Side-chain swaps in a minibinder against a DUF559 protein

The starting design was a 67-residue minibinder with two strands and two helices, modelled against a DUF559 domain-containing protein from Candidatus Falkowbacteria. All structures and binding effects here were inferred by computation, and none was observed.

Target: MSKNSALVPRARELRLTMTDAEEIVWEALRAKRFLSLKFRRQMPLVLGEYHVVVDFYCSRLKLVIEIDGSIHQRAEVKDYDALREEILRLSGYRIFRCTNSDVRNNIAIVLDRLERLIYTISSVY

Starting design: MERYYIAYRRRGTGYVFEIDEEDFKLFQKIAELYEKLEDMPEEEYEAYLELLIKRLLRLIEKAEKNQ

In silico complex, binder last:
């Protein structure tokens, strides 16, 4: 956990302090750039007694996009990630996960996987 | 009885915070606005996002001080 006391960042700074992977994905999704779909970032979802904040969200598809972080931090908070994912799935959300590494090194493959999932959601004909 | 939580994940780290009813209702209003206003203008969405981020930062900062 971070141990240093820091000044509370301004909200503008927080919006601008995305990780490089988050910036790469957001640039591909913003302004309906991806398949003409509207995505929002840092979206809070109300799920019973929980608010679950997700990385990216498309309301039309009930689609959540999550960028997985470093695995070493899961050991300290492992049950919360599992609970969060279960709550989302039980509430009818679809979840697309990708890694920071894949985003930084091969965004084209990430977007291709995302597009394929979206076609599966949309092509129920 | 009525215990409320926010489950939040940032930079690969998961947090679950117990929050009071006032905060729960605030986030609920923000979430409802996001769902109802699919075509919400970007400026308005950013204003609500700033409110959410500020609140989450205060919760994170409080948790760090208690370590």
């Amino acid at each position: 956990m971070s141990k240093n006391s820091a000044l509370v960042p301004r909200a503008r700074e927080l919006r601008l302090t995305m990780t490089d992977a988050e910036e790469i994905v957001w640039e591909a999704l913003r302004a309906k750039r991806f398949l003409s779909l509207k995505f929002r970032r840092q979206m809070p979802l109300v799920l019973g007694e929980y608010h679950v904040v997700v990385d990216f969200y498309c309301s039309r598809l009930k689609l959540v996009i999550e960028i997985d972080g470093s695995i070493h931090q899961r050991a300290e908070v492992k049950d919360y990630d599992a609970l969060r994912e279960e709550i989302l799935r039980l509430s009818g959300y679809r979840i697309f996960r990708c890694t920071n590494s894949d985003v930084r090194n091969n965004i084209a493959i990430v977007l291709d996987r995302l597009e394929r999932l979206i076609y599966t959601i949309s092509s129920v004909y | 009885m009525e215990r409320y939580y926010i489950a939040y994940r940032r930079r690969g780290t998961g947090y679950v915070f117990e929050i009071d009813e006032e905060d729960f209702k605030l986030f609920q209003k923000i979430a409802e606005l996001y769902e109802k206003l699919e075509d919400m203008p970007e400026e308005e969405y950013e204003a609500y996002l700033e409110l959410l981020i500020k609140r989450l930062l205060r919760l994170i900062e409080k948790a760090e001080k208690n370590q």

The binder's first strand paired with the target through backbone hydrogen bonds from Y5 and A7 to target E49, H51 and V53. Binder R9 formed salt bridges with target D68 and D81. The first helix lay across target M43, P44, V46 and H51, and the second reached target R40, Q42 and L14.

Trial 1 was Q28K, in the first helix, where the glutamine rested on target V46. The swap made no real difference in silico and was dropped. Lysine kept that contact and added a hydrogen bond involving backbone with target H51, without evident benefit.

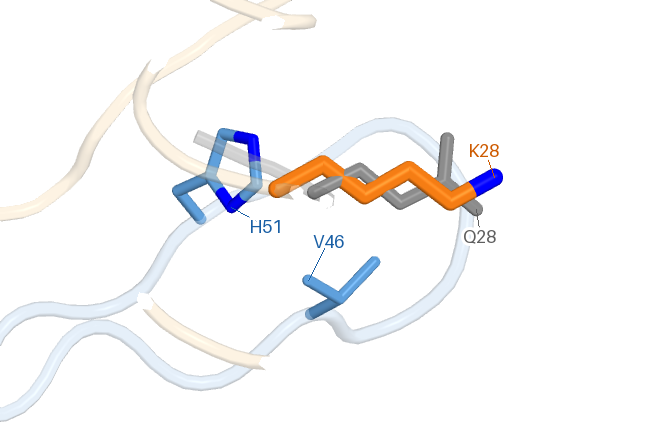
Q28K beside target V46 and H51, with the old side chain gray, the new one orange and target residues blue. Dashes in these pictures mark polar contacts in a single prediction; the text goes by what most predictions agree on, which may be fewer bonds.

Trial 2 was V16F, on the second strand, where valine touched target Y80. It outperformed the start in silico and became the best design so far. Phenylalanine reached target Y50 and L83 as well as Y80, so the larger ring probably covered more of this hydrophobic patch.

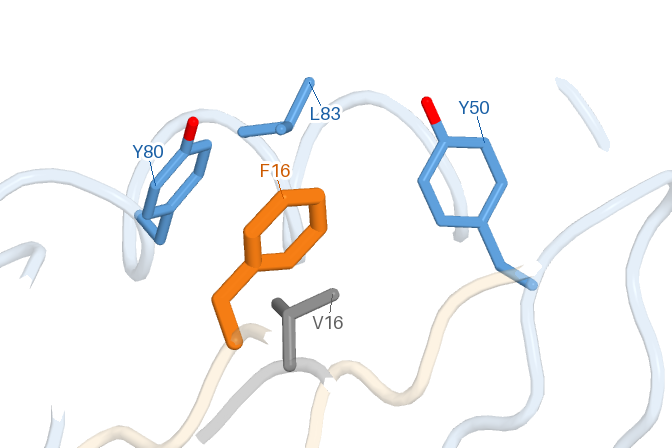
V16F with target Y50, Y80 and L83.

Trial 3 combined E2K and I53F. E2 sat near the like-charged target E49, and I53, in the second helix, now had no stable contact. The pair outperformed the best design so far in silico and was kept. K2 only grazed E49, while F53 lay against target L14, R15 and L16. Less repulsion or more buried surface could each explain the gain.

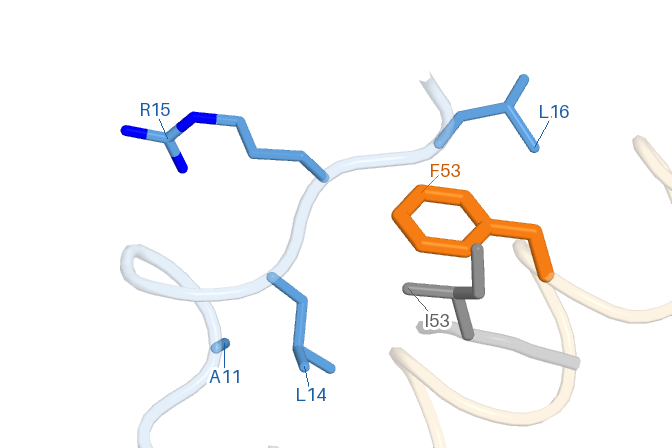
I53F with target A11, L14, R15 and L16.

Trial 4 made Y5F and A7F in the pairing strand, where Y5 leaned on target Y50 and A7 on target R84. The result was level in silico, and neither was retained. The strand pairing held, and F7 touched target Y50, V52, Y80, L83, R84 and I87. Binder F16 lost L83, so the two rings may have competed for one patch.

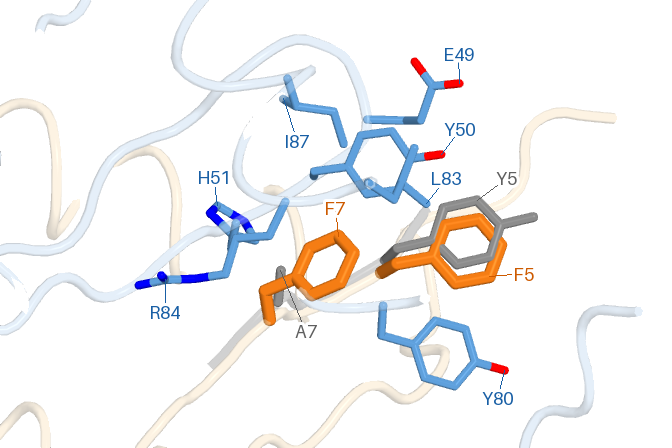
A7F and Y5F with target E49, Y50, H51, Y80, L83, R84 and I87.

Trial 5 brought K2R, R3K, Y5N and L57V. K2 and R3 skimmed the target near E49, Y5 covered target Y50, and L57 met target A11 and L14. This set underperformed in silico and was discarded. It could not be placed reliably on the target. Shrinking side chains 5 and 57 may have cost packing, but no contacts could confirm that.

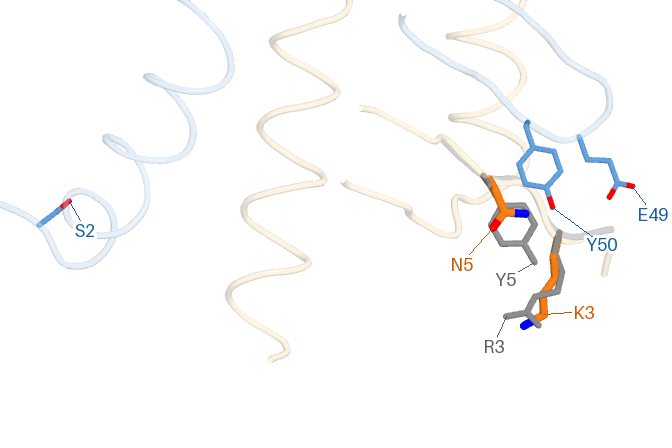
Y5N and R3K with target S2, E49 and Y50.

Trial 6 joined Y5K, F16Y, E42D and Y45F. Y5 and F16 shared target Y50, with F16 also on Y80 and L83. E42 touched target W26, and Y45 lay on target R40 while hydrogen bonding to the R41 backbone. The variant underperformed by a wide margin in silico and was dropped. Again no trustworthy binding mode emerged, leaving the cause unresolved among four swaps.

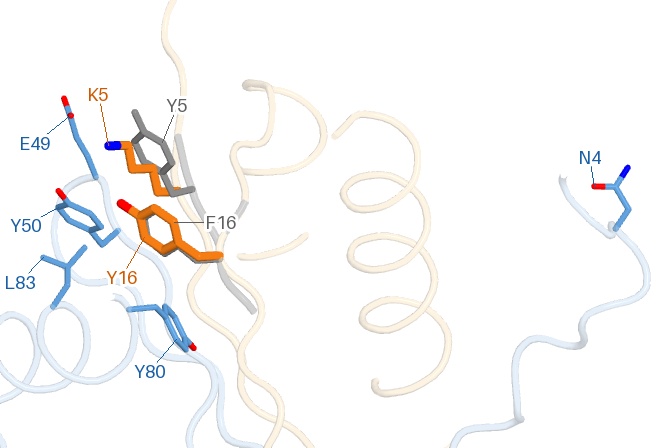
F16Y and Y5K with target N4, E49, Y50, Y80 and L83.

Trial 7 made A63R and E64D near the binder's C-terminus. A63 touched target V8, while E64 touched target R10 and hydrogen bonded to the A11 backbone. The pair held even in silico and was not kept. R63 found no lasting partner and D64 only brushed target L7, suggesting that the original contacts contributed little.

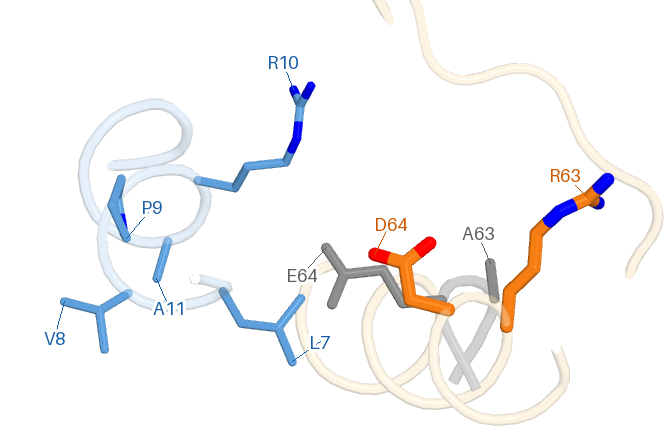
E64D and A63R with target L7, V8, P9, R10 and A11.

Trial 8 combined Y5F, Y34I, E38D and L57R. Y5 lay on target Y50, Y34 on target M43 and P44, and L57 on target A11 and L14, while E38 hydrogen bonded with target R40. Together they outperformed the best design so far in silico, and all were carried forward. F5, I34 and D38 preserved the old contacts. R57 gave up A11 but added a hydrogen bond to the L14 backbone, and binder E42 gained a salt bridge to target K38. These polar links may have helped, though no swap was isolated.

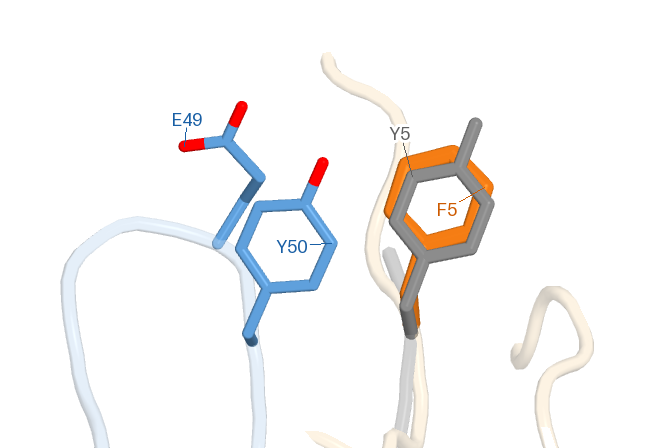
Y5F with target E49 and Y50.

Trial 9 made A7F, E32H and L49H. A7 now contributed only backbone pairing, E32 had no consistent partner, and L49 touched target Q42 and P44. The trio outperformed the best design so far in silico and replaced it. F7 filled the patch seen in trial 4, H32 grazed target V46, and H49 hydrogen bonded to the backbone of target R41 and Q42. The binder shifted, linking its R11 to target D20 and its G12 to target G69. Since A7F had brought no gain alongside Y5F earlier, the benefit may have depended on H49 or the changed surroundings.

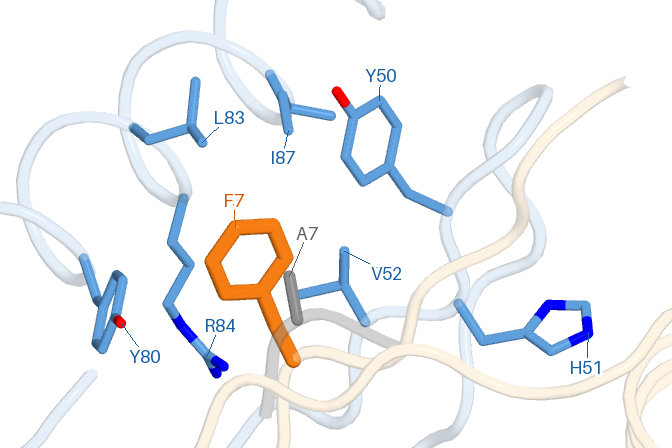
A7F with target Y50, H51, V52, Y80, L83, R84 and I87.

Trial 10 introduced Y4R, R9Y and A31N. Y4 touched target E49 and A31 touched target P44, while R9 formed salt bridges with target D55, E66, D68 and D81. In silico the variant underperformed heavily, and it was set aside. R4 lost contact, N31 moved to target V46, and Y9 kept only target R84. The binder shifted and F5 came unpaired. Removing the positive charge from an acidic cluster was a plausible cause, though not a separable one.

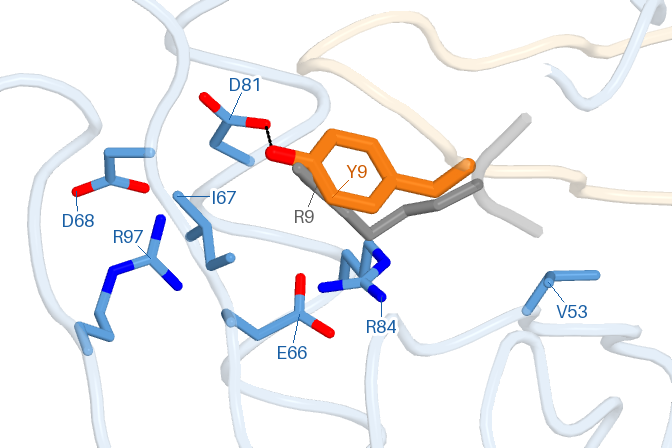
R9Y with target V53, E66, I67, D68, D81, R84 and R97.

Trial 11 was R9K alone, at the same acidic cluster. It roughly matched the best design so far in silico, and arginine stayed. Lysine kept the E66 salt bridge and a hydrogen bond to the target I67 backbone, and no longer sat close to target R84 and R97. Reduced repulsion may have offset the lost bridges. The binder's links to target D20 and G69 also disappeared.

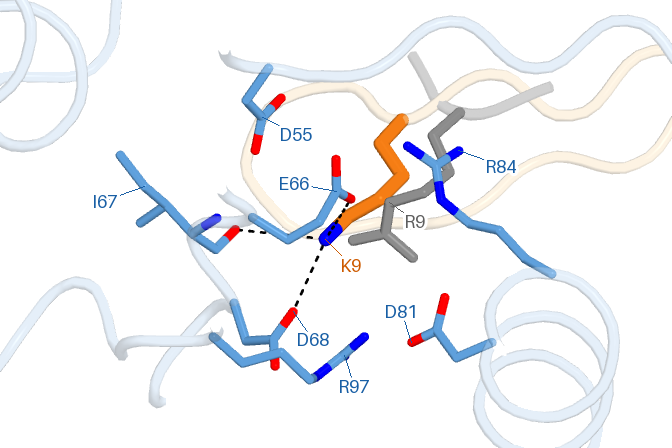
R9K with target D55, E66, I67, D68, D81, R84 and R97.

Trial 12 comprised R3Y, F5W, F16M and F27Y. R3 skimmed target E49, F5 lay on target Y50, F16 on target Y80, and F27 on target P44 and H51. The combination underperformed in silico and was dropped. Those contacts all survived, with M16 adding target L83 and Y27 adding target V46 and V53, so the contacts did not explain the decline.

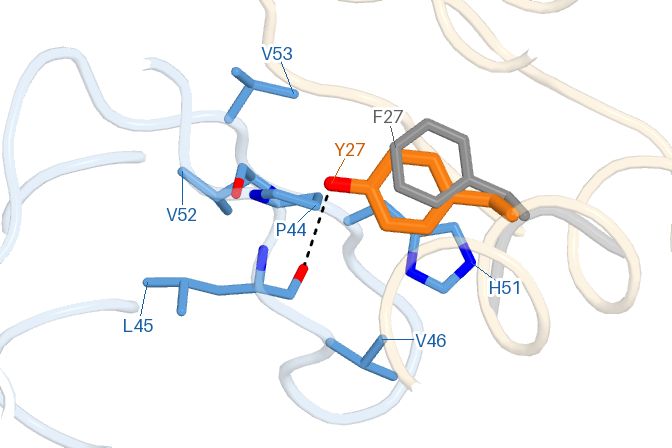
F27Y with target P44, L45, V46, H51, V52 and V53.

Trial 13 was E42S, in the second helix. The glutamate lay against target W26 and R30 and hydrogen bonded to the target A31 backbone. This single swap sharply underperformed in silico and was not kept. Serine only brushed target K38, and the binder shifted. Glutamate's reach, and perhaps its charge near basic residues, appeared to anchor this end.

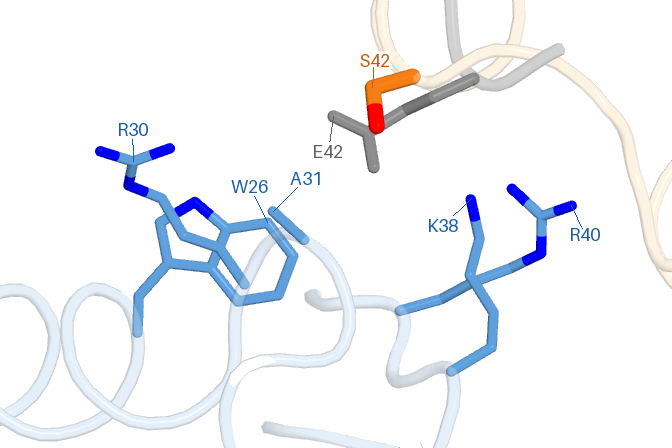
E42S with target W26, R30, A31, K38 and R40.

Trial 14 was Y8A, at a strand residue resting on target V53. It underperformed in silico, so tyrosine remained. Alanine scarcely reached V53, suggesting that bulk here helped cover the paired strands.

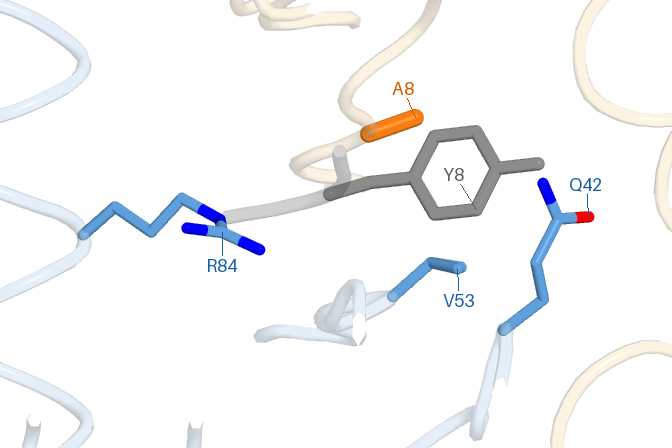
Y8A with target Q42, V53 and R84.

Trial 15 grouped Y8F, R9K and N66L. Y8 covered target V53, R9 held the acidic cluster, and N66 had no regular contact. The group underperformed markedly in silico and was discarded. F8 kept V53 and added target L14, K9 bridged target E66 and D68, L66 stayed free, and the binder shifted. R9K alone had been neutral, which pointed to the other swaps or their combination.

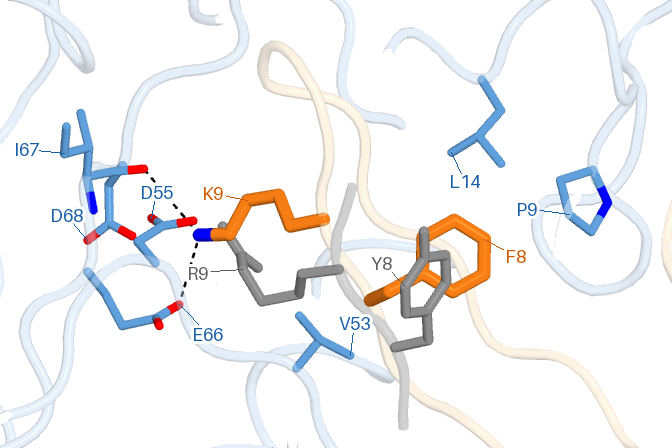
R9K and Y8F with target P9, L14, V53, D55, E66, I67 and D68.

Trial 16 was G14N, on the second strand, where glycine lightly touched target V77. The outcome was about unchanged in silico, and glycine stayed. Asparagine hydrogen bonded to target D81 and R84, but such bonds may only replace those made with water.

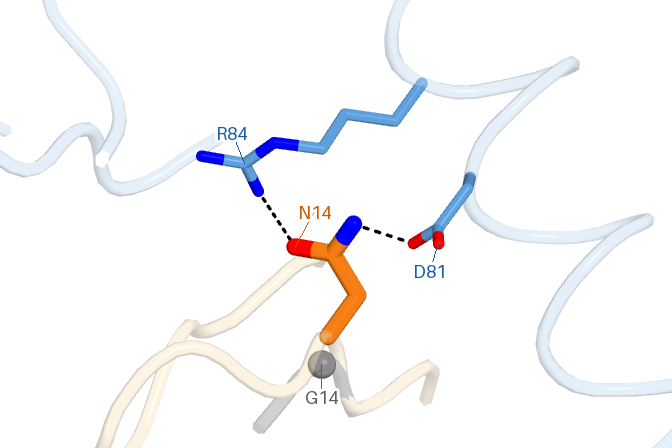
G14N with target D81 and R84.

Trial 17 was M40R, in the loop between the helices, where methionine shared a backbone hydrogen bond with target R40. It underperformed severely in silico and was dropped. The bond persisted, but the binder shifted and its F27 left target P44. A new positive charge beside the target's arginine may have been repelled.

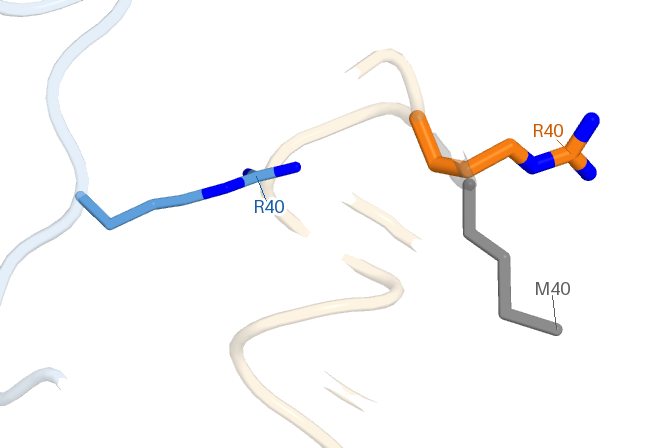
M40R with target R40.

The overall best was the trial 9 design, which far outperformed the start in silico and had a confidently predicted interface. It carried E2K, Y5F, A7F, V16F, E32H, Y34I, E38D, L49H, I53F and L57R.

Final design: MKRYFIFYRRRGTGYFFEIDEEDFKLFQKIAHLIEKLDDMPEEEYEAYHELLFKRLRRLIEKAEKNQ

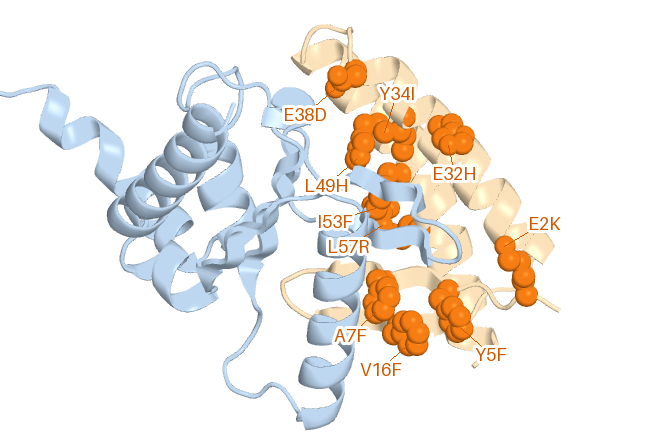
The final complex, with the target pale blue, the binder pale orange and side chains that differ from the start as orange spheres.

The predictions favor a binder strand paired with target E49, H51 and V53, with an aromatic ring at binder position 5 over target Y50 and bulk at 8 over V53. They favor phenylalanine at 16 beside target Y80, and arginine or lysine at 9 facing the acidic cluster around target E66. On the helical side, they favor glutamate at 42 against target W26 and R30, and hydrophobic cover for target M43 and P44. F7, H49, F53 and R57 belonged to the favored design, but each arrived with other swaps. The clearest changes to avoid are serine at 42, alanine at 8 and arginine at 40. Polar replacements at 5 and loss of the charge at 9 were also disfavored, though tested only in combinations.